# Nanobody substitutions against SecB

The target is the preprotein translocase subunit SecB from Spiribacter.

Target sequence: MQLENYFFKRLLVDAQLPDGEDDPQFERSPAVNTEIELYPHIEDENRYQLRMTIMRDEAELGPGTYDVEVEVYGFFSVSPDWPEDERETVVRITGASILYGAAREHLLSVTARGPWPALMLPTVSFAPSAE

Starting nanobody (VHH) binder, numbered sequentially along the chain: QVQLVESGGGLVQAGGSLRLSCTASGRTSDIFEMAWFRQAPGKERDRVSAINVNDGFGWYHDSVKGRFTISRDNAKNTVYLQMNSLKPEDTAVYYCAADLLSSITSTNDYDYWGQGTQVTVSS

The predicted pose of the binder on its target:
């Protein structure tokens, strides 16, 4: 499986500033909601688009945190030698891990110059039994 | 600046097929994705299928996988939804929607919508 290309369609980082007497809350593995959608190519069964969104719950925002919105697209090819019935699973699991890692590093880089400690996306697994 | 016109809806018996079309006009070069939504009476509007019109990647909701096929004809600025093995539960108004690459709206919002076409599946 190869990542052929990827891009961020939307990347928002908004530092949540103090509003007077509240103390900032600086640490944490931020809670995020991650969704993935798999788009097989309609004519080439070896090509896939993966769409990933990463968002924060508004209830967890406060001074010393970052609000984020990420929409990232990855384009993958799978070798014709892969079993046809396994191709979607490998893209969904491994492809999602690749895009999530790219988002983690990009958000870390952007927030490294921000007013709060840099945002580090939590470790997640994309290999659940129910997917 | 973009207009979407759906066609191909109608009445069909369970197990039958329909092909919906959505033709885009206006400033179509900015379109990144086109999608089909459906809304049954008293229900929320749900996304059924989507296609990246530039590169031809298609997505399907689990409830329609294997039965519905999305396709495109970029020369005509048209996407199609081939609906096979229709069930009474597929009865809804089907809407075409388009999302622009240049859009700054929130994630999962679509910029333009058609007026809808009725699909009715009788038992």
């Amino acid at each position: 499986m190869q990542l052929e290309n990827y891009f961020f369609k939307r990347l928002l980082v908004d530092a949540q500033l103090p509003d007077g007497e509240d103390d900032p809350q600086f640490e944490r593995s931020p809670a995020v909601n991650t969704e993935i959608e798999l788009y097989p190519h309609i004519e080439d069964e070896n090509r896939y688009q993966l769409r990933m969104t990463i968002m924060r719950d508004e209830a967890e925002l406060g001074p010393g945190t970052y609000d984020v919105e990420v929409e990232v697209y990855g384009f993958f090819s799978v070798s014709p030698d892969w079993p046809e019935d396994e191709r979607e699973t490998v893209v969904r699991i491994t492809g999602a891990s690749i895009l999530y890692g790219a988002a983690r590093e990009h958000l870390l880089s952007v927030t490294a110059r921000g007013p709060w400690p840099a945002l580090m996306l939590p470790t997640v697994s994309f290999a659940p039994s129910a997917e | 600046q973009v207009q979407l016109v759906e066609s191909g809806g109608g009445l069909v018996q369970a197990g039958g097929s329909l092909r919906l079309s959505c033709t885009a006009s206006g400033r179509t070069s900015d379109i990144f994705e086109m999608a089909w939504f459906r809304q049954a009476p008293g229900k929320e509007r749900d996304r059924v299928s989507a296609i990246n019109v530039n590169d031809g990647f298609g997505w399907y909701h689990d409830s329609v996988k294997g039965r519905f096929t999305i396709s495109r004809d970029n020369a005509k600025n048209t996407v199609y939804l081939q609906m096979n093995s229709l069930k009474p539960e597929d009865t809804a108004v089907y809407y075409c929607a388009a999302d622009l690459l240049s859009s700054i709206t929130s994630t999962n919002d679509y910029d333009y919508w058609g007026q809808g076409t009725q699909v009715t599946v009788s038992s």

All structures and effects described here come from computation, and none has been measured by experiment.

## Trial 1: G58L

G58, in the binder's CDR2, makes a backbone-to-backbone hydrogen bond with target P40. With the starting design as the reference, the G58L variant is predicted to bind the target worse.

Leucine keeps the hydrogen bond and adds packing against target I42, while binder L101 gains contact with target F7. These additions do not explain the loss, though a bulky side chain may be hard to accommodate where the two backbones meet. The starting design remains the reference.

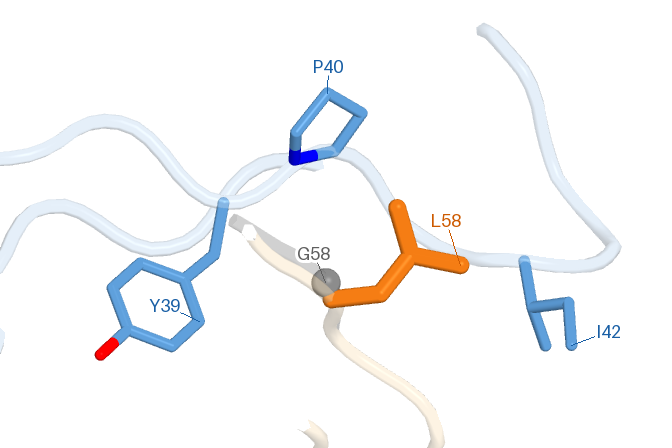
G58L beside target Y39, P40 and I42, with the old side chain in gray, the new one in orange and the target's residues in blue. Throughout, dashed lines are the polar contacts of just the one model drawn; the discussion ignores those that don't recur across predictions.

## Trial 2: F57W

Binder F57, also in CDR2, packs against target Y39, H41, R47, Y48, Q49 and F75. For the F57W variant, the modelled interface binds less well.

Tryptophan retains all of those neighbors and reaches target P40 too, so no lost contact accounts for the result. The larger ring system may fit this site less comfortably. F57 stays.

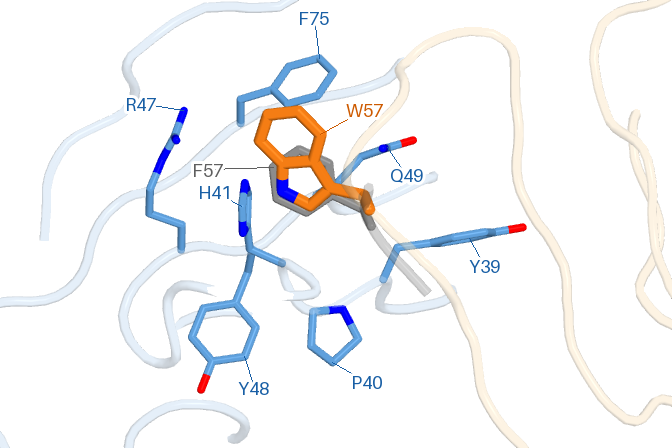
F57W among target Y39, P40, H41, R47, Y48, Q49 and F75.

## Trial 3: G58A

This substitution returns to binder G58 and its backbone hydrogen bond with target P40. Following G58A, predicted affinity increases relative to the reference.

Alanine keeps the same bond and makes no new contact. Its methyl group restricts the backbone's freedom, which may steady the pairing with the target without the bulk of leucine. The G58A variant becomes the reference.

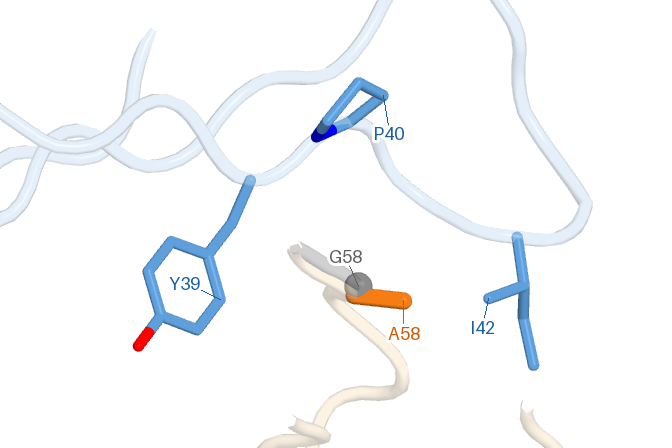
G58A beside target Y39, P40 and I42.

## Trial 4: S106R

S106, in the binder's CDR3, has no consistent contact with the target. The computed verdict on S106R is neutral.

Arginine forms a salt bridge with target E69, and the neighboring binder T107 gains packing against target M55. The cost of desolvating the charges and ordering a long side chain may cancel the benefit. The substitution is not carried forward.

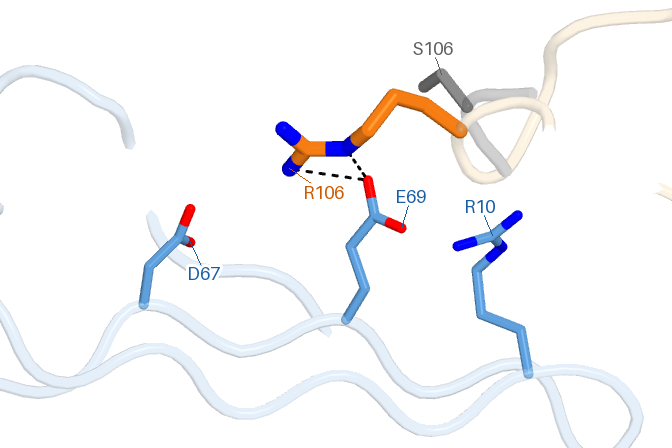
S106R near target R10, D67 and E69.

## Trial 5: D55E

Binder D55, in CDR2, has a backbone hydrogen bond with target H41. The D55E variant is expected to bind the target better.

Glutamate preserves that bond and adds a salt bridge with target R47. The charge is unchanged, so the likely advantage is reach: an extra methylene lets the carboxylate meet the arginine. D55E joins G58A in the reference.

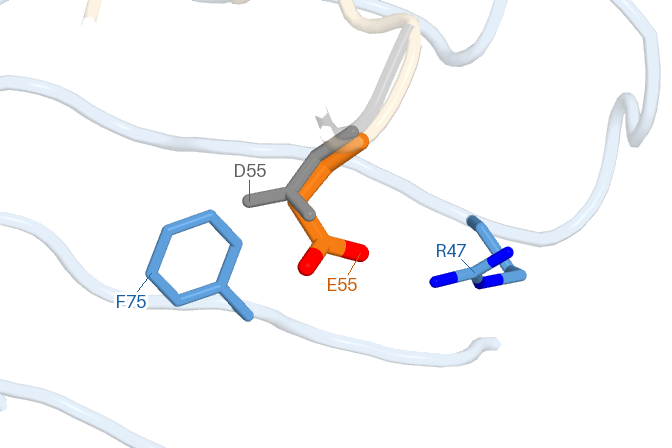
D55E near target R47 and F75.

## Trial 6: S106R

In the updated reference, binder S106 just grazes target E69. For the S106R variant on this background, the interface is predicted to bind about the same.

The salt bridge with target E69 forms again, and again it seems to repay no more than it costs. The reference keeps its serine.

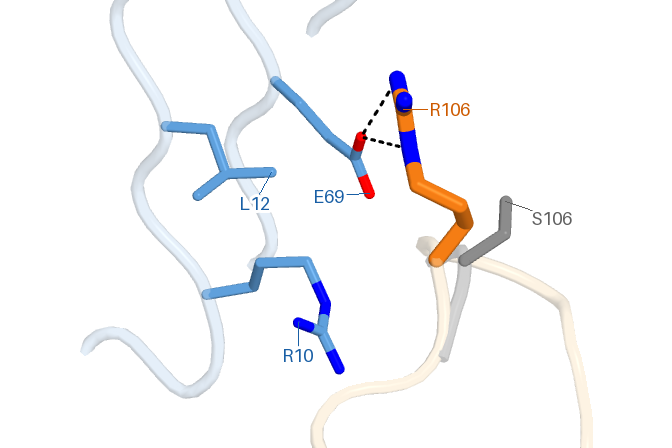
S106R near target R10, L12 and E69.

## Trial 7: D99E

Binder D99, in CDR3, forms a salt bridge with target K9. After D99E, computed affinity falls below that of the reference.

Glutamate keeps the bridge and packs against K9, but its negative charge lies close to target E71, and binder L100 loses its backbone hydrogen bond with K9. The extra length probably disturbs the loop's fit, so the same exchange that helps at binder position 55 hurts here. D99 stays.

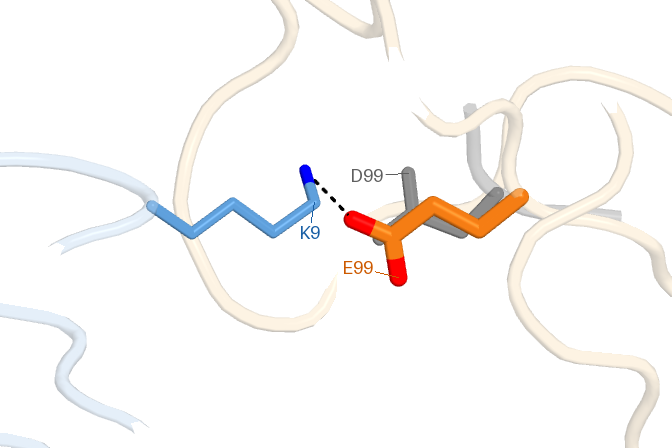
D99E beside target K9.

## Trial 8: F32Y, S103K and S106N

Binder F32, in CDR1, packs against target F7, K9 and Y73. In CDR3, S103 and S106 only brush target K9 and E69, respectively. With F32Y, S103K and S106N made together, the predicted verdict is a loss.

Tyrosine holds on to target F7 and Y73 and hydrogen-bonds to Q49, but no longer packs against K9. Binder K103 finds no stable partner, and N106 hydrogen-bonds to target R10. Binder T107 also loses its packing against target T53 and a hydrogen bond with E69. The lost contacts may outweigh the new ones, but no single substitution can be blamed. None is kept.

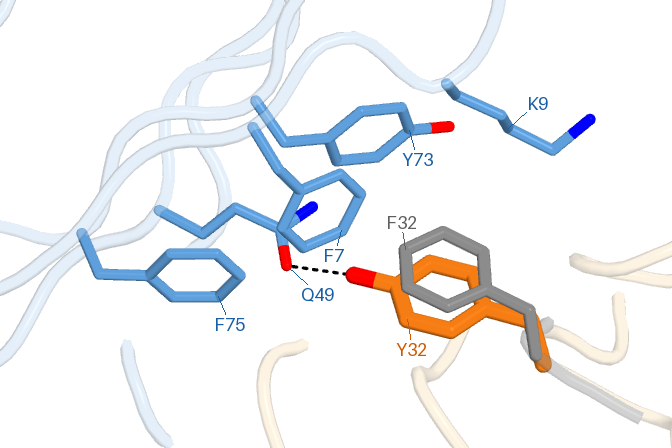
F32Y among target F7, K9, Q49, Y73 and F75.

## Trial 9: L101F, S106R and T107V

These substitutions all lie in the binder's CDR3. L101 packs against target F7, and S106 lightly touches target E69. T107 packs against target T53, E69 and E71, with both backbone and side-chain hydrogen bonds to E69. The variant carrying L101F, S106R and T107V is predicted to bind the target better.

Binder F101 only skims target K9. R106 makes a salt bridge with target E69, packs against L12 and E69, and has a backbone hydrogen bond with R10. V107 gives up threonine's side-chain hydrogen bond, keeps the backbone one, and packs against target R10, T53 and M55. Target R10 also gains a salt bridge with binder D99 and hydrogen bonds with binder S103 and T105.

The loop appears to settle more closely around target R10. S106R alone was neutral, and the other substitutions are not isolated, so the credit belongs to the combination. All three enter the reference.

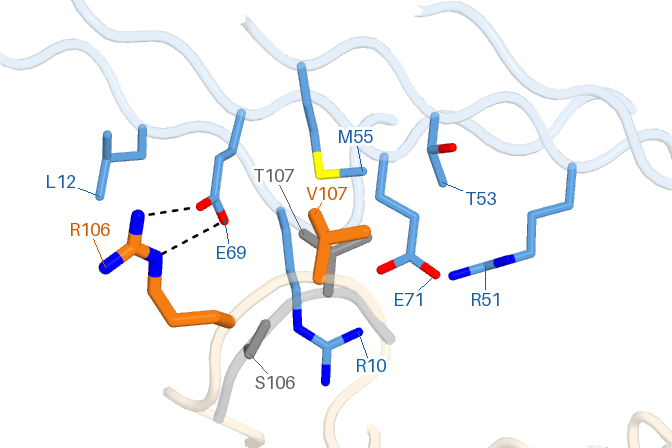
T107V and S106R among target R10, L12, R51, T53, M55, E69 and E71.

## Trial 10: F32S

Binder F32 still rests against target F7, K9 and Y73. For the F32S variant, the modelled interface binds far worse.

Serine retains only a glancing contact with K9. Binder V107 gains packing against target E69, but target R10 loses its salt bridge with binder D99, a hydrogen bond with T105 and its backbone hydrogen bond with R106. Removing the ring probably leaves the aromatic patch uncovered and loosens CDR3 as well. F32 stays.

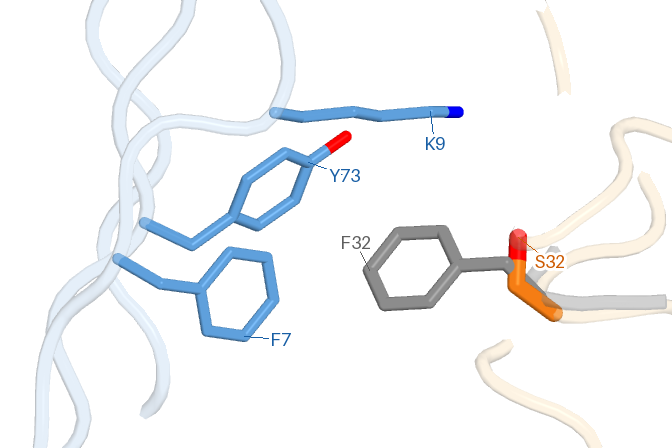
F32S near target F7, K9 and Y73.

## Trial 11: R106Y

Binder R106 has a salt bridge with target E69, packing against L12 and E69, and a backbone hydrogen bond with R10. Following R106Y, predicted affinity decreases relative to the reference.

Tyrosine makes only marginal contact with target R10. Binder D99 loses its salt bridge and T105 a hydrogen bond with that residue, while V107 trades its backbone hydrogen bond with target E69 for packing. Although arginine added no net benefit in the earlier loop, it seems to support this arrangement in a way that a rigid, uncharged ring cannot. R106 stays.

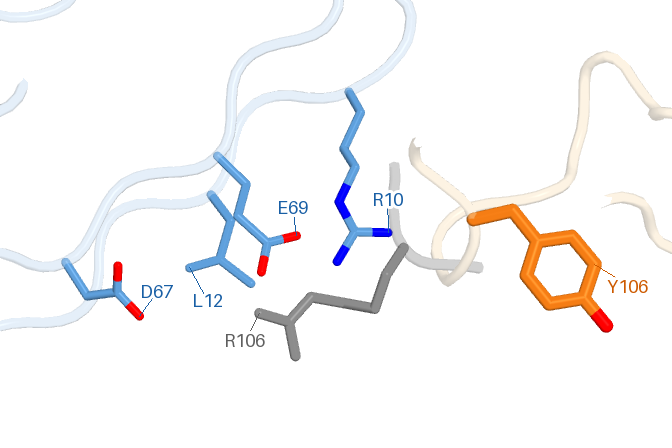
R106Y near target R10, L12, D67 and E69.

## Trial 12: F32K

This trial replaces the binder F32 ring, which contacts target F7, K9 and Y73, with lysine. The computed verdict on F32K is a loss.

Lysine makes no lasting contact, perhaps because it is a poor match for the aromatics and shares the charge of target K9. Binder F101 now packs against target F7 and K9, which may partly compensate. Binder D99 is no longer close to the like charge of target E71, but it loses its bridge with R10, and binder L100 loses its backbone bond with K9. The reference is unchanged.

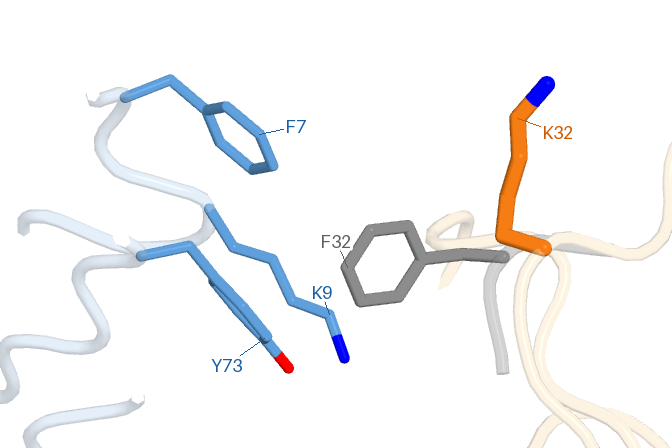
F32K near target F7, K9 and Y73.

## Trial 13: F101E

Binder F101 has only slight contact with target K9. The F101E variant is expected to bind the target about as well as the reference.

Glutamate also just brushes K9, forming no salt bridge, and binder V107 gains packing against target E69. Tolerance of such different side chains suggests that position 101 contributes little in this loop arrangement. The reference keeps F101.

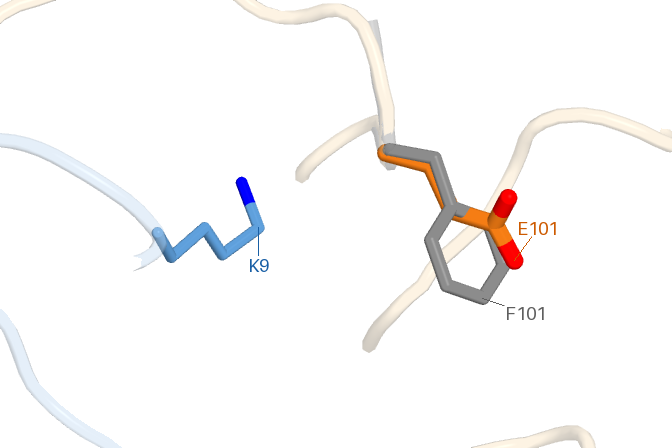
F101E beside target K9.

## Trial 14: F57L

Binder F57 sits among target Y39, H41, R47, Y48, Q49 and F75. For the F57L variant, predicted binding at the interface is essentially unchanged.

Leucine loses contact with target R47 but keeps the rest. A moderately sized hydrophobic side chain appears sufficient here, even without an aromatic ring. With no gain, F57 stays.

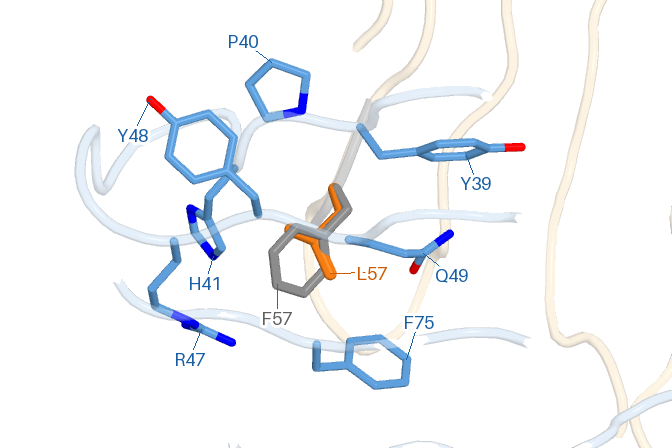
F57L among target Y39, P40, H41, R47, Y48, Q49 and F75.

## Trial 15: F32E

Here glutamate replaces binder F32, the packing partner of target F7, K9 and Y73. Following F32E, computed affinity drops far below that of the reference.

Glutamate packs against K9 and forms a salt bridge with it, but leaves both aromatic residues. Elsewhere, binder A50 loses its packing against target Y39, and the salt bridges from binder E55 to target R47 and binder D99 to target R10 disappear. A matching charge apparently cannot replace the ring's packing. F32 is retained.

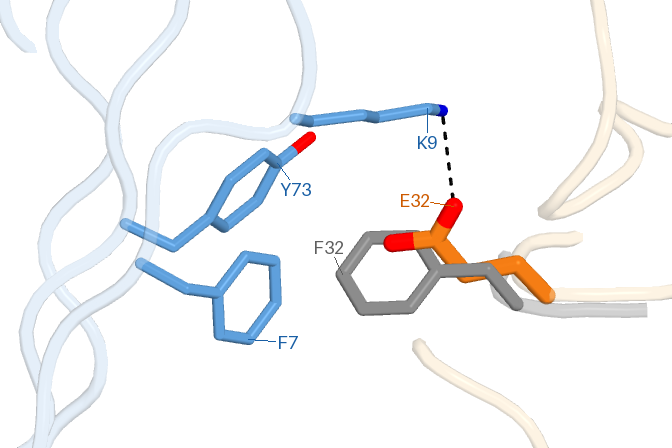
F32E near target F7, K9 and Y73.

## Trial 16: F57M

Methionine replaces binder F57, whose ring lies against target Y39, H41, R47, Y48, Q49 and F75. The predicted verdict on F57M is neutral.

Methionine keeps every neighbor except target F75, which binder E55 now contacts. Like leucine, it seems to fill the site adequately without tryptophan's bulk. The reference is unchanged.

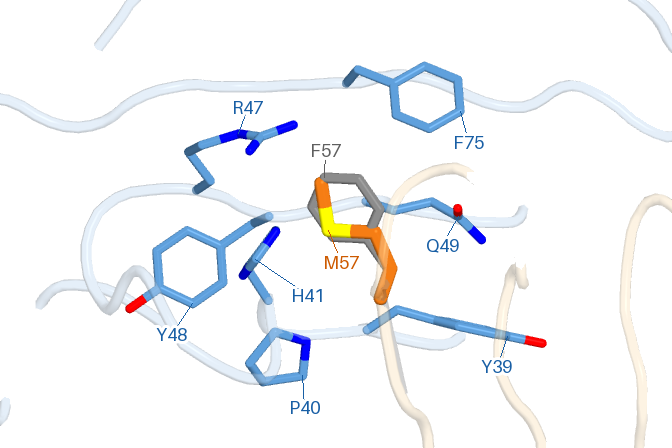
F57M among target Y39, P40, H41, R47, Y48, Q49 and F75.

## The resulting design

The best design is the reference established in trial 9, carrying D55E, G58A, L101F, S106R and T107V. It is predicted to bind far better than the starting design, and its interface is modelled with confidence.

Final sequence: QVQLVESGGGLVQAGGSLRLSCTASGRTSDIFEMAWFRQAPGKERDRVSAINVNEGFAWYHDSVKGRFTISRDNAKNTVYLQMNSLKPEDTAVYYCAADLFSSITRVNDYDYWGQGTQVTVSS

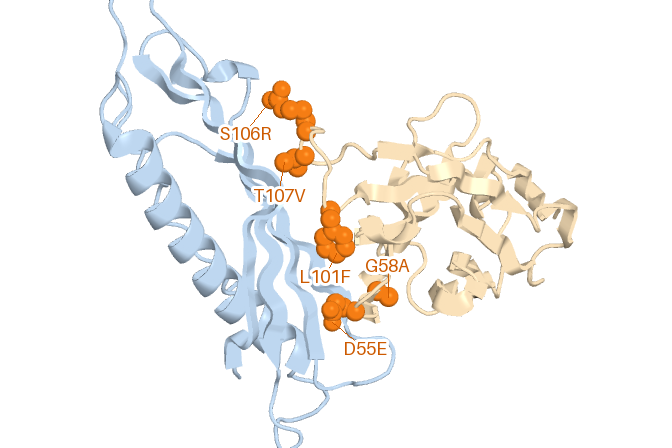
The whole final complex, with the target in pale blue, the binder in pale orange and the side chains that differ from the start as orange spheres.

## What this target wants from a binder

The predictions favor phenylalanine at binder position 32, covering target F7, K9 and Y73. Small polar or charged replacements are best avoided, even when they offer a salt bridge.

Along target residues 39 to 42, they favor a CDR2 that pairs backbone to backbone through binder positions 56 and 58, with a small alanine at 58 and a glutamate at 55 long enough to reach target R47. Binder position 57 accepts phenylalanine, leucine or methionine. Tryptophan at 57 and leucine at 58 fare worse despite their added contacts. Binder E33, W59 and framework R47 also engage target Y39, though they remain untested.

In CDR3, the predictions favor the short aspartate at binder position 99, bridging target K9 and R10, over glutamate. They also favor the loop that combines arginine at 106, facing target E69, with valine at 107, against target R10, T53 and M55. Tyrosine at 106 weakens predicted binding, whereas position 101 takes phenylalanine or glutamate about equally. A new contact seems most useful when it leaves the surrounding packing and backbone hydrogen bonds intact.